# Shaping a minibinder for holo-[acyl-carrier-protein] synthase

How does a small protein hold on to an exposed β-sheet? The site on holo-[acyl-carrier-protein] synthase from Vibrio cholerae serotype O1 mixes greasy side chains with hydroxyls, acids and backbone groups. A binder has to cover the nonpolar parts while replacing the hydrogen bonds that the polar parts make with water.

Our binder has 66 residues. Every structure and outcome here comes from computation, with nothing measured in the laboratory.

Target sequence: MIVGLGTDIAEIERVEKALARSGENFARRILTDSELEQFHASKQQGRFLAKRFAAKEAASKALGTGIAQGVTFHDFTISHDKLGKPLLILSGQAAELASQLQVENIHLSISDERHYAMATVILERR

Starting binder: GEELVEVTYPDGRVERMTPAQARRLIRGLIEEARRRGWEALDDKKLEDMSPKMLRVLAEHLALALQ

Modelled complex:
């Protein structure tokens, strides 16, 4: 049973400009410590960050809150399995809300192109 | 020429459509999602989406609303 759905699209150029202006402080606002390590190793940091920003915005929308009501960007961690499939790990208030919704499966899709990064999140129970 | 969007539905059916047709499909799916109480969707950026993004979004919405 689907109990939540969220989508978001981020303009890569706007993310690159914010990163150029604010540096690592901007990245730290969005990324967890483990993600920051990957960010520093990335050859396309702006694109990396835009994908994570879109994914976390989409996930927060799927929970029904957006980045609000105690839900922060740091409540979400994007990792990957052995095949490179993106996985979404919840913590903090996001995890509490997901538990209240009885979420058992999270479907995350991340896509990017020249100008935009897009993410969709489906929350499924049972 | 215009790159078609190839949407695979949850039941395995495949439909090929233009980007304009894919945006129309997506808007209908978003409207249905809103009727179910899912108001966090933003369809204002559909015109900026590539055929690849339109396909991914359409397939994800169709899965969620089946």
């Amino acid at each position: 049973m689907i109990v939540g759905l969220g989508t978001d699209i981020a303009e890569i150029e706007r993310v690159e400009k914010a990163l150029a202006r604010s540096g690592e402080n901007f990245a730290r606002r969005i990324l967890t410590d483990s993600e920051l390590e990957q960010f520093h190793a990335s050859k396309q940091q702006g694109r990396f960050l835009a994908k994570r920003f879109a994914a976390k915005e989409a996930a927060s929308k799927a929970l029904g809150t957006g980045i609000a009501q105690g839900v922060t960007f740091h409540d979400f961690t994007i990792s990957h399995d052995k095949l490179g499939k993106p996985l979404l790990i919840l913590s903090g208030q996001a995890a509490e809300l997901a538990s209240q919704l009885q979420v058992e499966n999270i479907h995350l899709s991340i896509s990017d192109e020249r100008h935009y990064a897009m993410a969709t999140v489906i929350l499924e129970r049972r | 020429g215009e790159e078609l969007v190839e949407v695979t539905y949850p039941d395995g059916r495949v439909e090929r459509m233009t980007p304009a047709q894919a945006r129309r499909l997506i808007r209908g799916l978003i409207e249905e999602a809103r009727r179910r109480g899912w108001e966090a969707l933003d369809d204002k950026k559909l015109e900026d989406m590539s055929p690849k993004m339109l396909r991914v979004l359409a397939e994800h919405l169709a899965l969620a609303l089946q």

The binder meets the sheet with a long loop and its second helix. Mutations always belong to the binder, and each variant is compared with the current lead, initially this starting design.

## L41A and L61A

We begin by trimming two leucines to alanine. L41, in the loop, grazes the target's T7, while L61, in the helix, rests on the target's L5.

The variant is predicted to bind more weakly, and it has no reliable pose. Lost nonpolar surface is a plausible cause, though we cannot say which leucine matters.

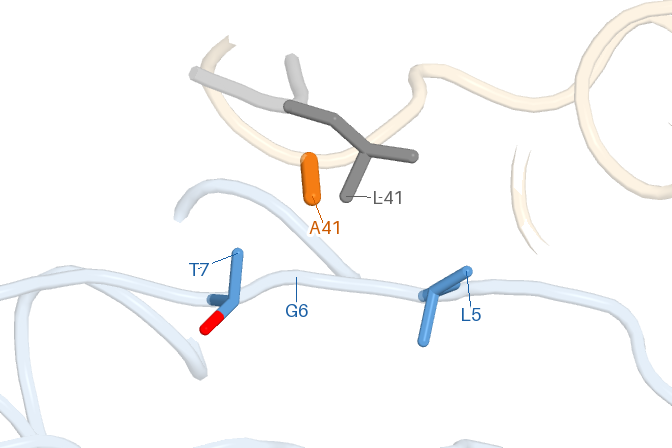
L41A near the target's L5, G6 and T7, with the old side chain gray, the new one orange and target residues blue. Throughout, dashed lines are the polar contacts of just the one model drawn; some don't hold up in repeat predictions, and the text doesn't count them.

## L57A

Helix residue L57 lies against the target's T7 and M118, and here it becomes alanine.

Predicted binding is weaker, with no dependable placement of the binder. A lone methyl group probably cannot reach across to the sheet.

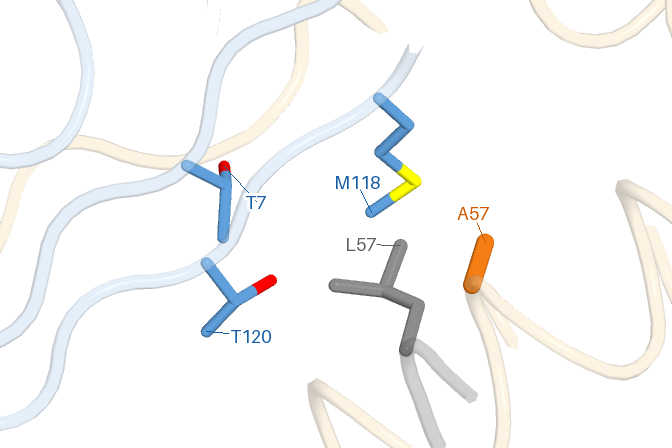
L57A beside the target's T7, M118 and T120.

## A64L

Near the helix's end, A64 touches the target's L5 and I122. This mutation enlarges it to leucine.

By the model, the variant is less likely to bind. Its pose is uncertain, but leucine may be too long for the gap.

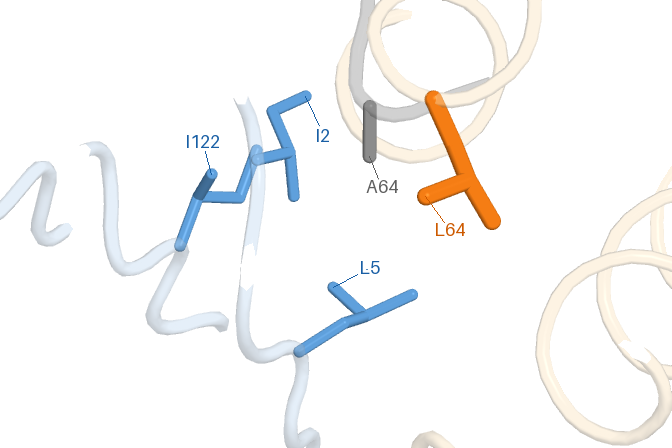
A64L with the target's I2, L5 and I122.

## W38F and L61E

W38, in the loop, covers the target's I2 and L5 and becomes phenylalanine. L61, also on the target's L5, becomes glutamate.

The pair is predicted to bind more weakly, and no convincing complex emerges. Either the smaller ring or a charge beside nonpolar surface could be responsible.

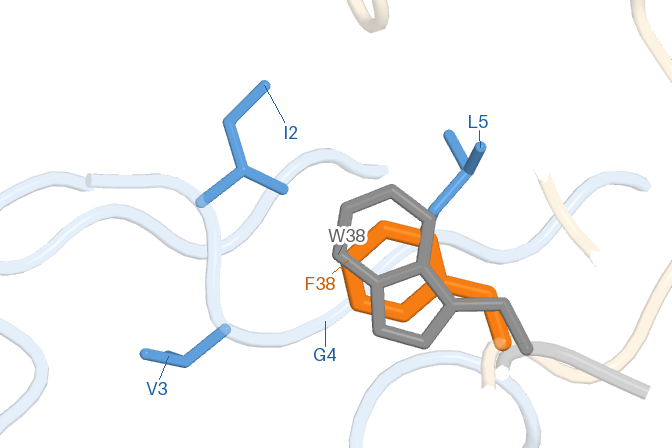
W38F alongside target residues I2 to L5.

## M53L and L57Y

Two helix positions change together. M53 touches the target's E113, Y116, A117 and M118, while L57 touches its T7 and M118.

This variant is predicted to bind more tightly and becomes the current lead. L53 sits against the target's S111, D112, E113 and Y116. Y57 keeps leucine's partners, reaches the target's I9 and hydrogen-bonds to its T7. Elsewhere, the binder's D42 makes a backbone hydrogen bond to that threonine and approaches the target's like-charged D8, while L61 eases away from the target's L5.

Tyrosine plausibly suits this mixed surface by offering both a ring and a hydroxyl, but the two mutations cannot be credited separately.

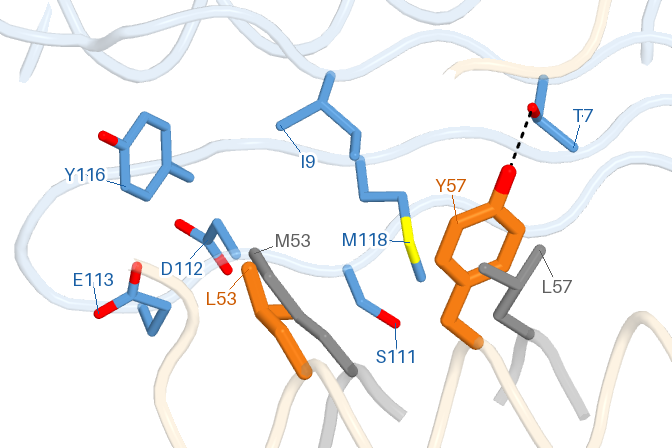
M53L and L57Y among the target's T7, I9, S111, D112, E113, Y116 and M118.

## M49L

In the current lead, loop residue M49 contacts the target's I9. It now becomes leucine.

Predicted binding is much stronger, so we carry this mutation forward. L49 touches the target's Y116 as well as I9. Its branched, less flexible side chain probably fits more snugly between them.

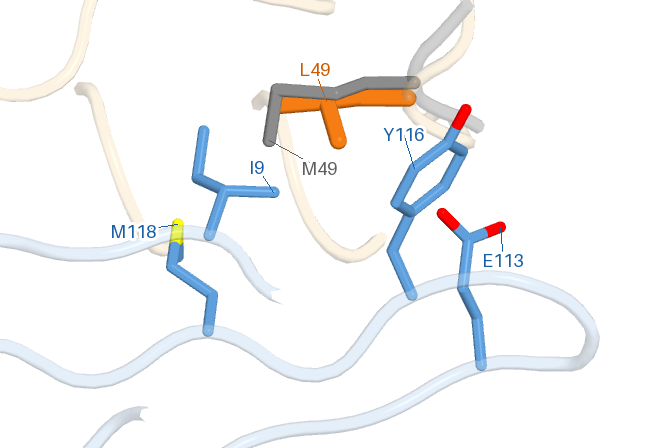
M49L with the target's I9, E113, Y116 and M118.

## A64S

We return to A64, against the target's L5 and I122, and substitute serine.

The variant is predicted to bind more weakly. S64 retains the target's L5 but loses I122, and its hydroxyl is probably poorly accommodated on this greasy patch.

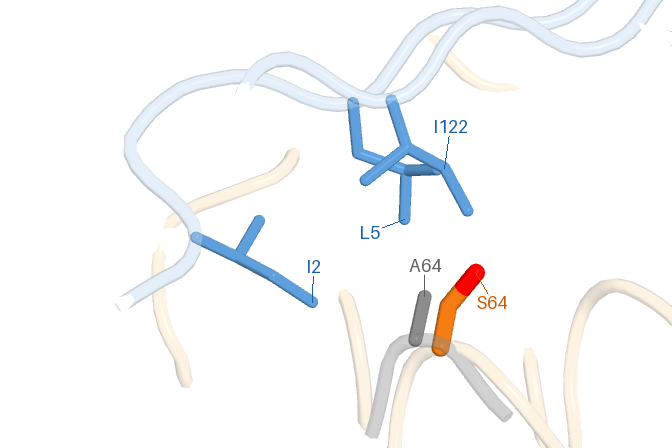
A64S next to the target's I2, L5 and I122.

## A40N and L61R

The binder's A40 leans on the target's K61 and becomes asparagine. The binder's L61, now only brushing the target's L5, becomes arginine.

This combination is far less likely to bind, by the model, which cannot place it with confidence. Both side chains grow larger and more polar, and either might disturb the fit.

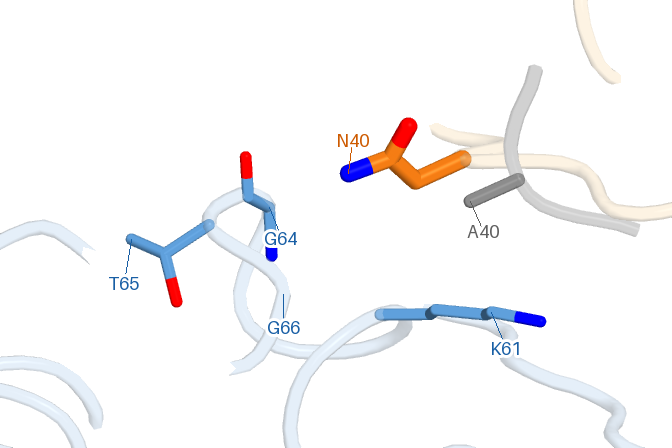
A40N near the target's K61, G64, T65 and G66.

## D48R

Loop residue D48 touches and hydrogen-bonds to the target's Y116. Arginine reverses its charge.

Predicted binding is about the same, and the current lead stays. R48 still touches the tyrosine, without the hydrogen bond. The binder's K45 gains a salt bridge to the target's D8, L41 moves from the target's L5 and G6 toward D8, and A40 leaves the target's K61. These gains and losses may cancel.

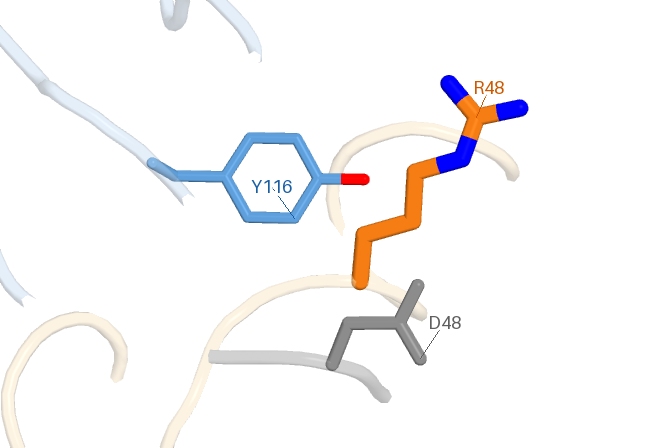
D48R beside the target's Y116.

## W38Y and D42N

W38, on the target's I2 and L5, becomes tyrosine, and D42 becomes asparagine. That aspartate touches the target's D8 and I9, hydrogen-bonds to I9's backbone, and uses its own backbone to bond with the target's T7.

The result is much weaker predicted binding. Y38 keeps tryptophan's partners, adds the target's G4 and hydrogen-bonds to the backbone of its I2. N42 keeps the T7 bond but loses the I9 bond and the D8 contact. Those losses may outweigh the relief from charge repulsion, although the ring swap could also contribute.

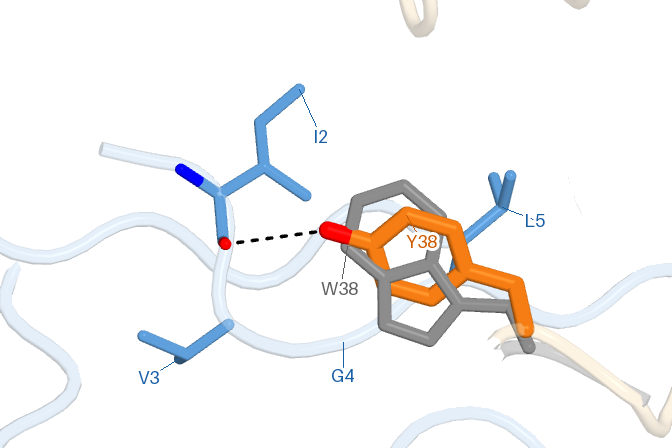
W38Y against target residues I2 to L5.

## D48R and A64V

D48, bonded to the target's Y116, again becomes arginine. A64, on the target's L5 and I122, becomes valine.

By the model, the variant is about as likely to bind, so neither mutation is kept. The pose shifts, and V64 additionally reaches the target's I2. R48 loses the hydrogen bond, while the binder's K45 again pairs with the target's D8. Compact valine appears tolerable here, at least alongside R48.

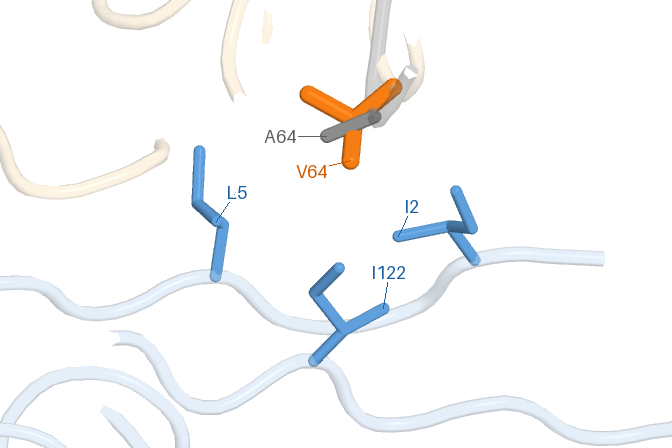
A64V with the target's I2, L5 and I122.

## L49N

L49 sits against the target's I9 and Y116. Asparagine offers a similar size with a polar amide.

The variant is predicted to bind far more weakly and lacks a trustworthy pose. This suggests that the spot needs nonpolar character as well as shape.

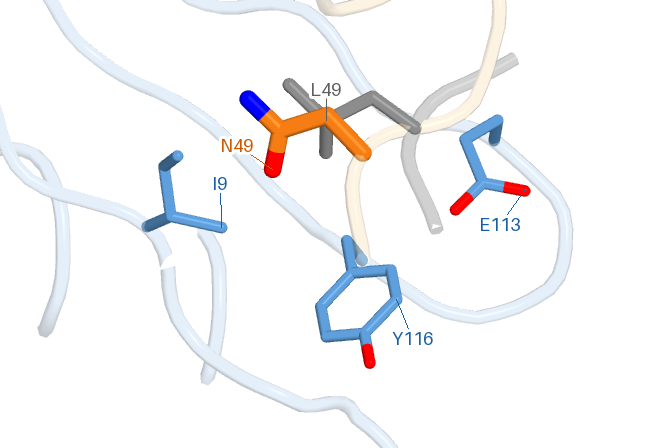
L49N near the target's I9, E113 and Y116.

## D42Y

Now D42 changes alone, to tyrosine. The aspartate lies close to the target's D8 and bonds with its T7 and the backbone of its I9.

Predicted binding is much weaker. Like N42, Y42 preserves the T7 bond but gives up the I9 bond and the D8 contact. The binder also loses K45's contact with the target's Y116 and S50's backbone bond to the target's E113. Aspartate probably anchors the loop by accepting a backbone hydrogen bond, despite the neighboring acid.

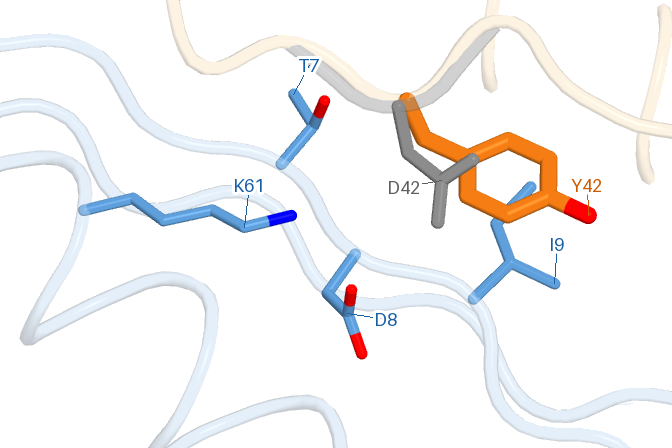
D42Y with the target's T7, D8, I9 and K61.

## A40G

A40 touches the target's K61. Glycine removes its methyl group.

The variant is more likely to bind, by the model, and takes over as the current lead. G40 forms a backbone-to-backbone hydrogen bond with the target's T7, although S50's backbone bond to the target's E113 disappears. Glycine's small size and flexibility likely let the loop settle against the strand.

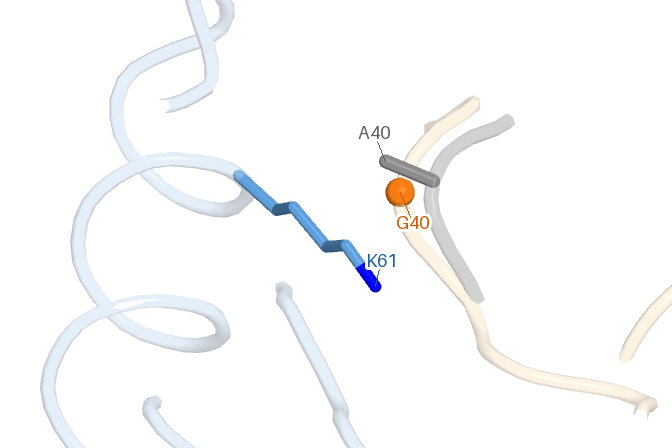
A40G beside the target's K61.

## V56L

Helix residue V56 rests on the target's M118 and is lengthened to leucine.

Predicted binding is essentially unchanged, so valine stays. L56 only skims the target's S111 and M118, and L53 loses contact with the target's D112. The extra carbon seems to buy no useful packing.

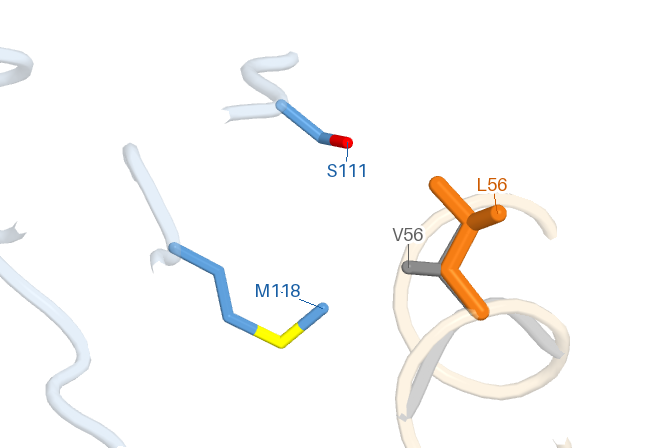
V56L near the target's S111 and M118.

## S50L

S50, in the loop just before the helix, touches the target's E113. It becomes leucine.

The model makes this variant far less likely to bind and finds no reliable arrangement for it. Contacts therefore cannot explain the result, though serine may help start the helix, or leucine may crowd the glutamate.

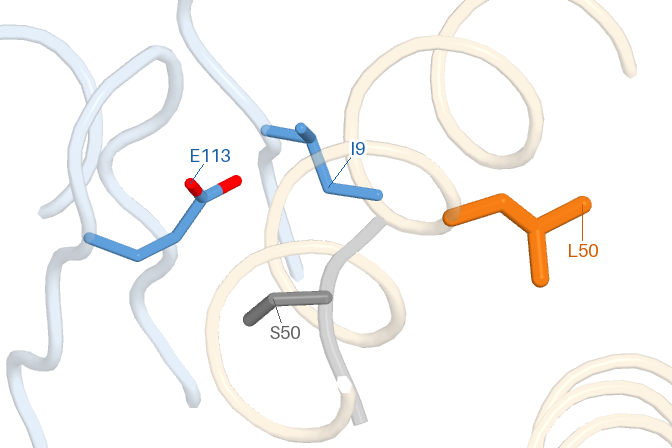
S50L laid onto the earlier design's pose, with the target's I9 and E113.

## What this target wants

The best design overall carries A40G, M49L, M53L and L57Y. Its predicted binding is far stronger than the starting design's, and its interface is modelled with confidence.

Final binder: GEELVEVTYPDGRVERMTPAQARRLIRGLIEEARRRGWEGLDDKKLEDLSPKLLRVYAEHLALALQ

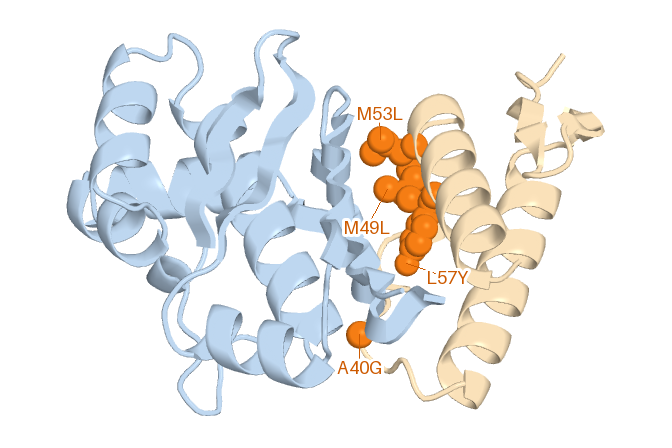
The whole final complex, with the target pale blue, the binder pale orange and side chains that differ from the start as orange spheres.

The predictions favor a loop that hydrogen-bonds along the target's strand, with glycine at binder position 40 and aspartate at 42 engaging the target's T7 and I9. They favor nonpolar leucine at 49, against the target's I9 and Y116. In the helix, L53 and Y57 are favored as a pair, covering the target's S111 to E113, Y116, M118, T7 and I9.

Position 64 does best with a compact nonpolar side chain over the target's L5. The binder's W38 and L41 also cover that leucine, and its H60 bonds to the target's S109 and T120, but none of these is tested alone. Positions 48 and 56 tolerate the substitutions tried.

The predictions argue against tyrosine at 42, asparagine at 49, leucine at 50, alanine at 57, and leucine or serine at 64. Overall, they favor close nonpolar packing combined with well-placed hydrogen bonds to the strand.